# Nanobody mutations at the interface with a Ruminococcus STAS-like domain-containing protein

The target is a STAS-like domain-containing protein from Ruminococcus.

Target sequence: MNENTTNIIVKDYINKTQAITTADAEIIFKVISSIFDKSENVKLDFSDLNLVLSCFLNRAVGDLYGKYSNDFIKEHLSFSNVTDSDAIILKNVVDRAKDYYKDEDKAKERLKEAFNDD

Starting nanobody (VHH), numbered sequentially along the chain: EVQLVESGGGLVQAGGSLRLSCAASGSIEDSLFMRWYRQAPGKQRELVASIDFFGGKEYVDSVKGRFTISRDNAENTLYLQMNSLKPEDTAVYYCWDVDGGDDEDGYWGQGTQVTVSS

Co-folded model of the target and the binder:
């Protein structure tokens, strides 16, 4: 349901037009997480960002896939004012995060099996 | 790779309506962004409408209230309903899927011509 949607204007939360550091991304990640923990919706607004780096998006958005299911994020997160070049960066971040967190679970299982080599 | 084929363009009088379709060769359900762009002769290609995987929709100001983007995941088809058409809407309209091609560029359709006569 989309009735309780919070519009997060990234530049307003990080107080700059360049979304490049993991420290700034942490601000965004924590705000999204606090809203998601209430099962509410987020619209992440890229208005007036002059530069967006993948390291920022990995922390702000990618890491959500380690905390919430793919279906939950699909139902509760939307985006606005994303340029086509930033959309490509964001798509790559999302794809790699889904694979990373799936592969992390498999890697943990392999390590457990190796230690319990019985 | 996803292939995208636009259709539904044509010649129409000002004030008329057209519905553009973009048929995808694969599933569009998980596409992060699907968009319509247009390019008038001698101009740069511009974003017209965007839909994200949550169903969030955006439009360029010049088409708000007149155009509606939508998608049908069961038919793997993106739509653009164009009402109250104006001569300045004359352009080649392109479908774009951020998830449809190589990681760097997304995937573009071949385009469909829309011509609005006064």
């Amino acid at each position: 349901m989309n009735e309780n949607t919070t519009n997060i204007i990234v530049k307003d939360y990080i107080n700059k037009t360049q979304a490049i550091t993991t420290a700034d991304a942490e601000i965004i990640f924590k705000v999204i997480s606090s809203i998601f923990d209430k099962s509410e919706n987020v619209k992440l607004d890229f208005s007036d960002l002059n530069l967006v780096l993948s390291c920022f998006l990995n922390r702000a958005v990618g890491d959500l896939y380690g905390k919430y299911s793919n279906d939950f994020i699909k139902e509760h997160l939307s985006f606005s004012n994303v340029t086509d070049s930033d959309a490509i960066i964001l798509k790559n971040v999302v794809d790699r995060a889904k694979d990373y967190y799936k592969d992390e679970d498999k890697a943990k299982e392999r390590l457990k099996e190796a230690f319990n080599d019985d | 790779e996803v292939q995208l084929v636009e259709s539904g363009g044509g010649l129409v009088q000002a004030g008329g309506s057209l519905r553009l379709s973009c048929a995808a060769s694969g599933s569009i359900e998980d596409s992060l962004f699907m968009r319509w762009y247009r390019q008038a002769p001698g101009k740069q290609r511009e974003l017209v409408a965007s839909i994200d995987f949550f169903g969030g929709k955006e439009y360029v100001d010049s088409v708000k209230g007149r155009f509606t983007i939508s998608r049908d995941n069961a038919e793997n088809t993106l739509y653009l309903q164009m009402n109250s058409l104006k001569p300045e809407d004359t352009a080649v309209y392109y479908c774009w899927d951020v998830d449809g091609g190589d990681d760097e560029d997304g995937y573009w359709g071949q385009g469909t011509q829309v011509t609005v006569s006064s």

All structures and binding outcomes here are predictions from modelled interfaces, not measurements.

## Contact residues across the CDRs

Variant R35→H shows a large loss of predicted affinity against the starting nanobody, which serves as the reference. In CDR1, R35 hydrogen-bonds to the backbone of V82 in a target loop. Histidine is shorter and usually neutral, so it may be unable to reach that backbone, although the mutant cannot be placed reliably enough to tell.

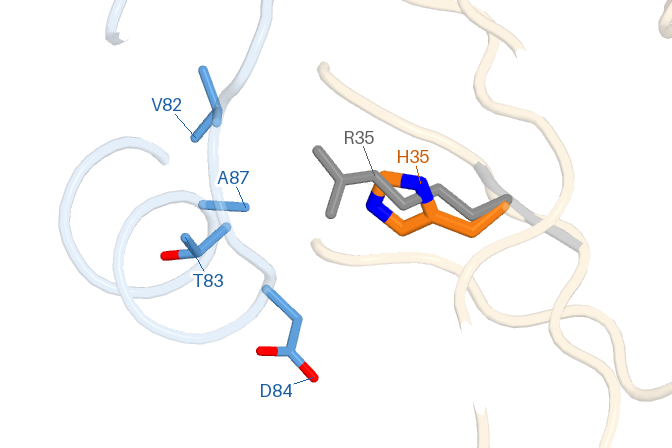
R35→H on the reference pose near target V82, T83, D84 and A87, with the old side chain gray, the new one orange and target residues blue. Each close-up shows one of several predicted models, with close polar atoms joined by dashes; the text goes by what most predictions agree on, which may be fewer bonds.

For F54→W/V98→I, the computed verdict is worsened binding. F54 in CDR2 lies against target N2 and the stretch from E75 to S78, while V98 in CDR3 rests on the helical residues A87, I88 and K91. Both mutations add bulk at occupied sites, so crowding is plausible, but the resulting pose is uncertain and neither can be singled out.

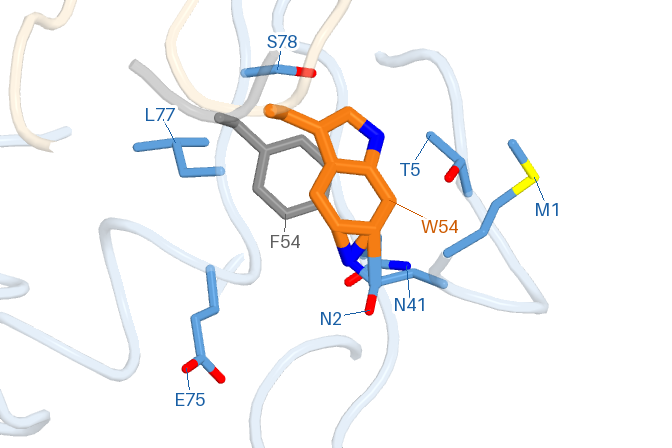
The F54→W site with target N2, E75, L77 and S78.

L32→Y/D52→W is expected to leave the nanobody binding less tightly. L32 in CDR1 meets target L90 and K91, and D52 in CDR2 hydrogen-bonds to the backbone of target F79. Tyrosine needs more room than leucine, and tryptophan cannot accept a hydrogen bond as a carboxylate does. Either could matter, and no dependable complex emerges to distinguish them.

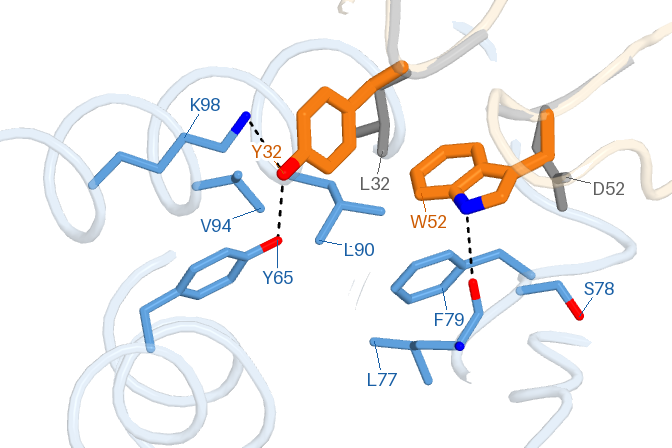
L32→Y/D52→W with target S78, F79, L90 and V94.

Following F54→L/V98→Y, predicted binding is reduced. Leucine trims the side chain that lies along target E75 to S78, while tyrosine puts a large ring where valine meets A87, I88 and K91. The binding mode is again unresolved. Both pairings at these positions enlarge residue 98, which hints at limited space there without isolating the cause.

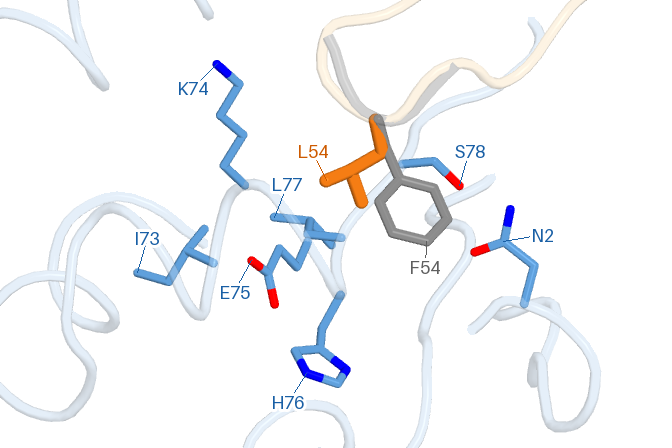
The F54→L site on the reference pose, with target K74, E75, L77 and S78.

## CDR3 and the tip of CDR2

Modelling of D105→P/G106→A indicates improved binding, and this design becomes the reference. Nanobody residue 105 only grazes target I88 before and after, residue 106 has no persistent partner, and W96 loses its packing against I88. The contacts therefore do not explain the gain. Proline and alanine both restrict backbone motion and may steady CDR3, and removing an aspartate could also help against an acidic target.

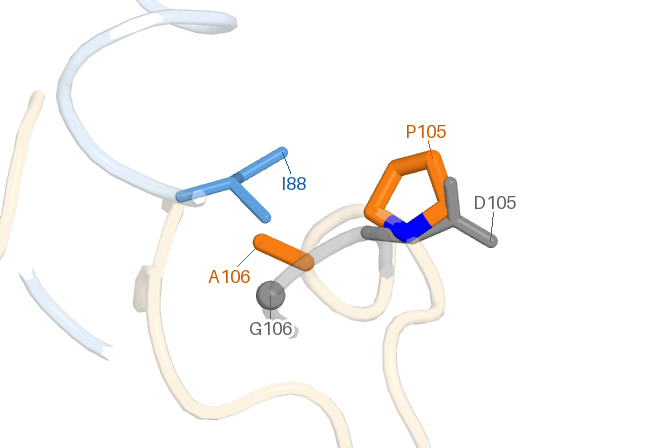
D105→P/G106→A with target I88.

The G100→L variant is predicted to bind less avidly than the reference. Neither glycine nor leucine at this CDR3 position keeps a contact with the target, while nanobody F54 shifts its packing from target F79 to E75. In this setting, leucine may cost the loop some freedom without burying any surface in return.

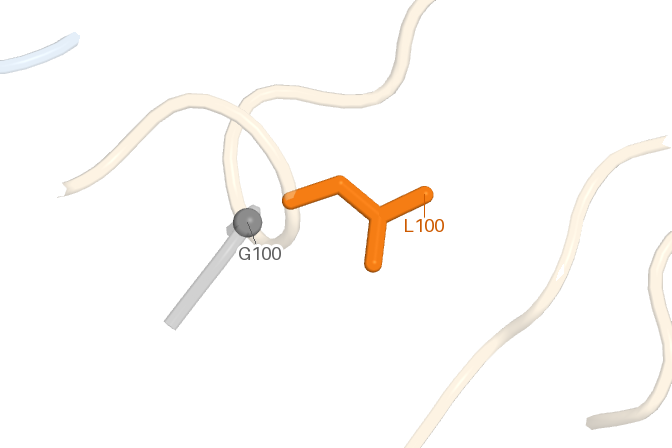
G100→L, with no target residue close enough to be drawn.

Variant F54→A gives a large gain in predicted affinity and is carried forward. In the reference, the phenyl ring spans target I73, K74, L77, S78 and F79, whereas alanine touches only S78. Other nanobody residues now engage: D30 forms a salt bridge with target K74, E29 makes a backbone hydrogen bond with the same lysine, and D52 packs against S78. The ring may have been keeping CDR1 and CDR2 from settling onto the target, despite its own extensive contacts.

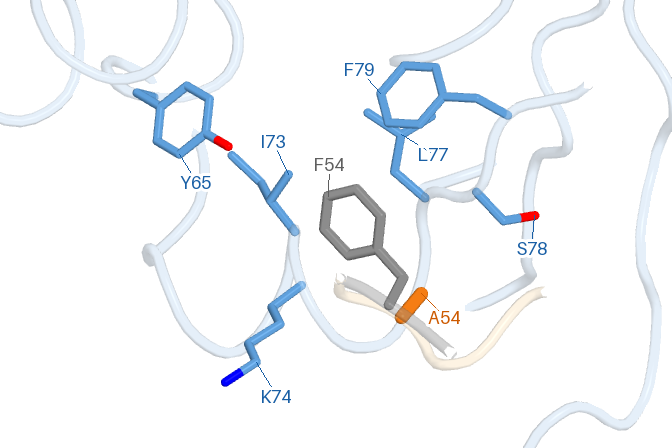
F54→A with target I73, K74, L77, S78 and F79.

The computed verdict on G100→L/D102→S is improved binding, making it the new reference. Neither CDR3 position previously had a lasting contact. L100 now lies against target K91 and V94, and S102 hydrogen-bonds to K91 through both backbone and side chain. Nanobody D99 and G101 add backbone hydrogen bonds with K91 and D95, respectively, and W96 replaces V98 against A87. In exchange, nanobody R35 and framework Y37 give up their polar bonds to target D84.

Since G100→L alone was unfavorable in an earlier background, its value seems to depend on context. Serine may let the loop approach the helix by removing a negative charge near target D95, but the reference has also acquired A54, so neither new mutation can take sole credit.

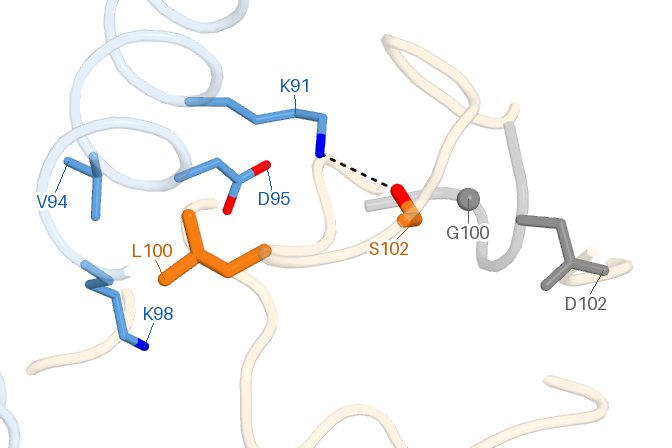
G100→L/D102→S with target K91, V94, D95 and K98, the previous nanobody laid onto the new pose.

V98→P is expected to leave the nanobody binding less tightly. Valine rests on target K91, whereas proline moves to I88. Nanobody L100 loses both K91 and V94, and D99 trades its backbone hydrogen bond with K91 for simple packing while approaching the like-charged target D95. Proline's constrained backbone appears to pull CDR3 out of its fit along the helix.

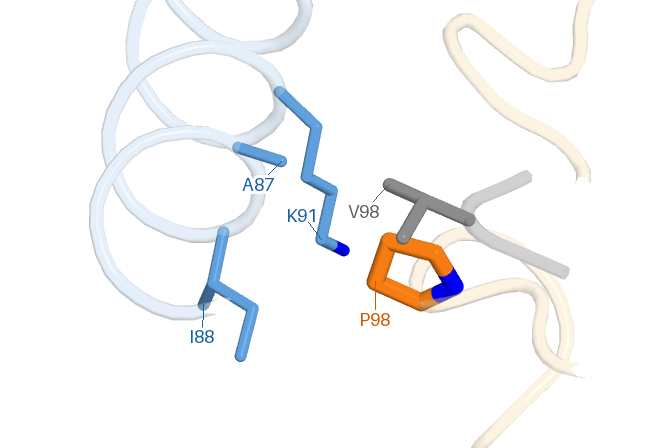
V98→P with target A87, I88 and K91.

## CDR2 along the target strand

Following A54→D, predicted binding is sharply reduced. Aspartate touches target S78 just as alanine does, so the contacts offer no explanation. One possibility is that a carboxylate is costly to desolvate here, or is repelled by the nearby target E75.

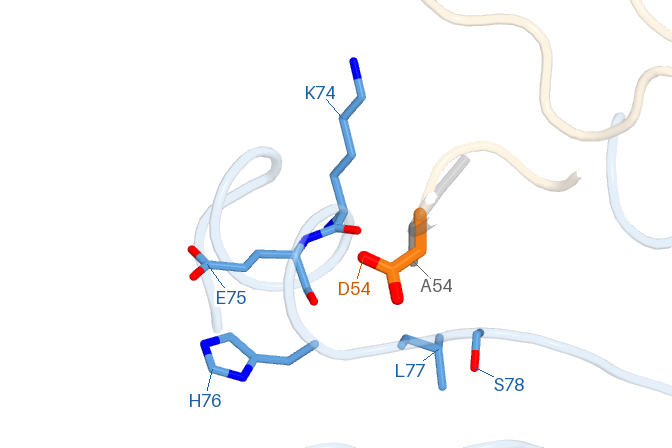
A54→D with target K74, E75, L77 and S78.

Modelling of D52→F/A54→E indicates greatly impaired binding. F52 covers target L77, S78 and F79 but lacks the hydrogen bond from D52 to the F79 backbone, and E54 has no stable contact. Nanobody F53 also leaves F79, and S102 loses a hydrogen bond to K91. Wider hydrophobic coverage does not rescue this design, though the loss could stem from the missing polar anchor, from another acid at position 54, or from both.

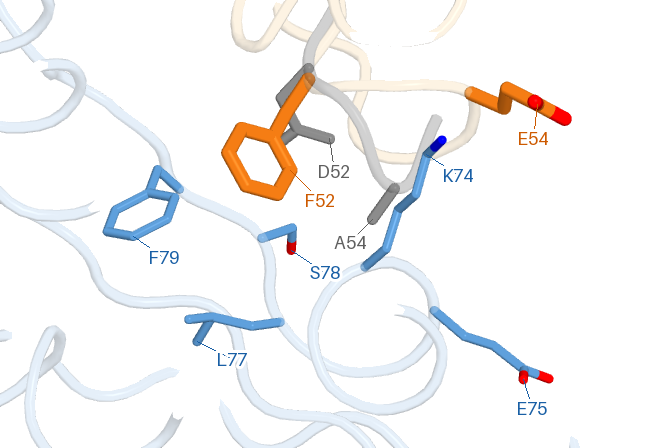
D52→F/A54→E with target E75, L77, S78 and F79.

## The K91 helix and contacts across the interface

The D99→E variant is predicted to bind less avidly than the reference. The longer CDR3 side chain forms a salt bridge with target K91 in place of the backbone hydrogen bond, but it also comes close to the acidic D95. Nanobody L100 releases K91 and V94, and W96 leaves A87, while R35 and Y37 return to target D84. The new ion pairs apparently do not compensate for the disrupted fit of CDR3.

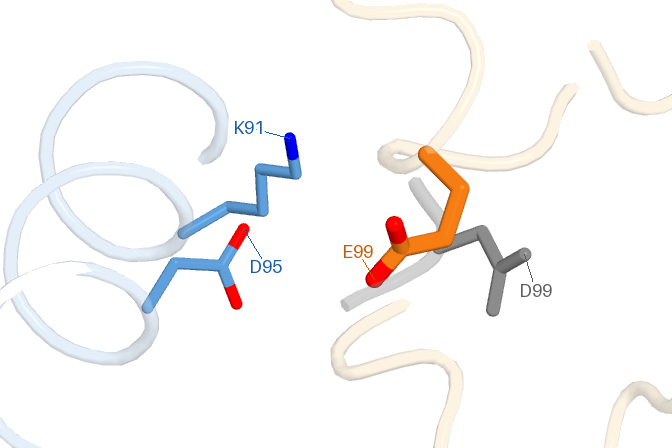
D99→E with target K91 and D95.

Variant E29→Q/L100→S shows a loss of predicted affinity. Q29 in CDR1 preserves the backbone hydrogen bond with target K74, but S100 no longer engages K91 or V94. The backbone hydrogen bonds of nanobody D99 and G101 disappear too, while the bonds to target D84 return. Loss of leucine's nonpolar surface is the more visible explanation, although an effect of neutralizing E29 cannot be excluded.

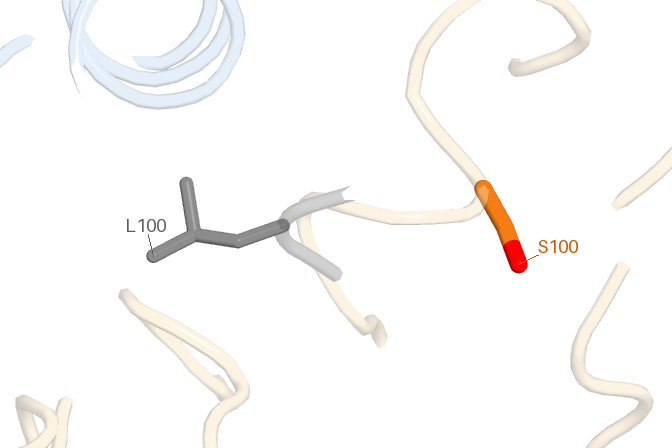
The L100→S site, with the reference nanobody laid onto the new pose and no target residue close enough to be drawn.

For E58→D/V98→A, the computed verdict is much worse binding. D58 in CDR2 retains both the packing against target S80 and the hydrogen bond to the N81 backbone. A98, however, only brushes A87 and K91, and neighboring D99 and L100 lose their hold on K91. The design fares poorly despite added salt bridges from nanobody E29 to K74 and R35 to D84. Valine may be needed to support the loop, but the two mutations are not tested separately.

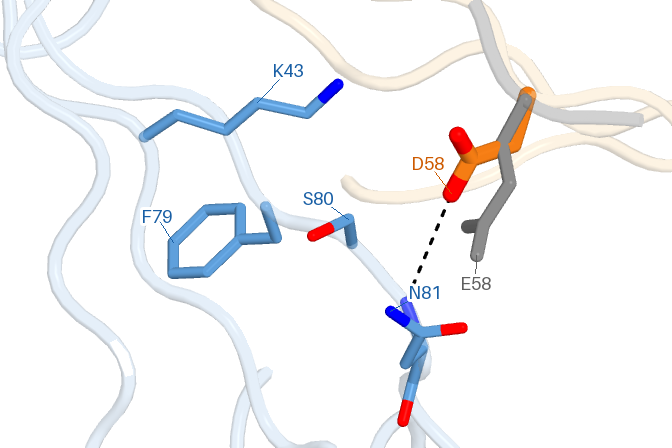
The E58→D site with target K43, F79, S80 and N81.

V98→R is expected to leave the nanobody binding far less tightly. The mutation puts a long, positively charged side chain where valine sits against target K91. Crowding and charge repulsion are both plausible, though the complex is too uncertain to show either.

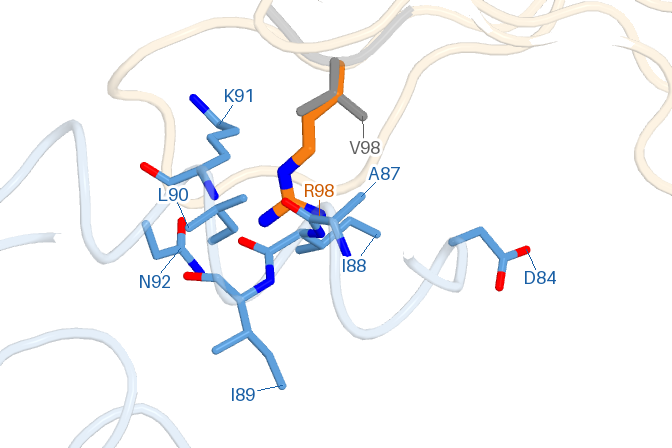
V98→R on the reference pose, with target D84, A87, I88 and K91.

Following D52→M/G56→T, predicted binding is greatly reduced. Methionine removes the carboxylate that bonds to the target F79 backbone, and threonine adds a branched side chain where CDR2 glycine skims S78. No reliable pose is obtained. Either the lost hydrogen bond or a strained CDR2 turn could be responsible.

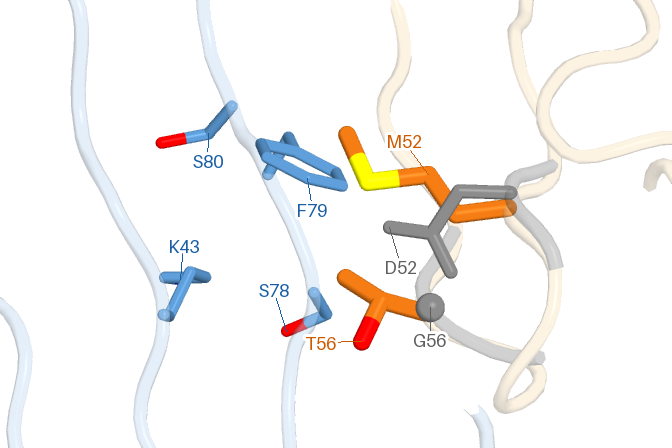
D52→M/G56→T on the reference pose, with target S78, F79 and S80.

## The interface as a whole

The best design carries F54→A/G100→L/D102→S/D105→P/G106→A. It is predicted to bind far better than the starting nanobody, with a confidently modelled interface.

Final sequence: EVQLVESGGGLVQAGGSLRLSCAASGSIEDSLFMRWYRQAPGKQRELVASIDFAGGKEYVDSVKGRFTISRDNAENTLYLQMNSLKPEDTAVYYCWDVDLGSDEPAYWGQGTQVTVSS

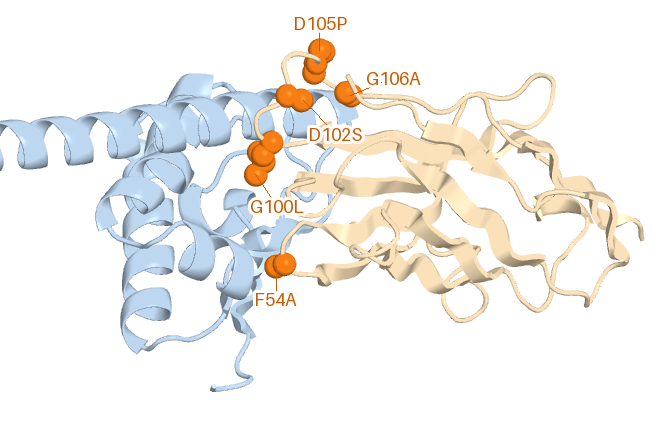
The whole final complex, with the target pale blue, the nanobody pale orange and side chains that differ from the start as orange spheres.

Along the target's strand and adjoining loop, the predictions favor polar side chains that reach the backbone: nanobody D52 to F79, E58 to N81 and R35 to V82. Only R35 is tested alone, but every design that replaces D52 with a larger, nonpolar residue fares worse. Position 54 does best with a small, neutral alanine, accompanied by contacts from nanobody E29 and D30 to target K74. An aromatic ring or an acid there is best avoided. Nanobody L32, F33 and F53 provide hydrophobic packing, collectively covering target K74, F79, V82, A87, L90 and K91.

On the helix, the predictions favor a CDR3 fitted closely around target K91. This means a compact valine at 98, leucine at 100 against K91 and V94 together with a small polar serine at 102, and backbone hydrogen bonds from D99 and G101. W96 and P105 pack against the helix at D84, A87 and I88, with the P105/A106 pair possibly stiffening the loop. Proline or arginine at 98 and a longer acid at 99 are disfavored, as are designs that gain salt bridges at the expense of the CDR3 fit along K91, V94 and D95.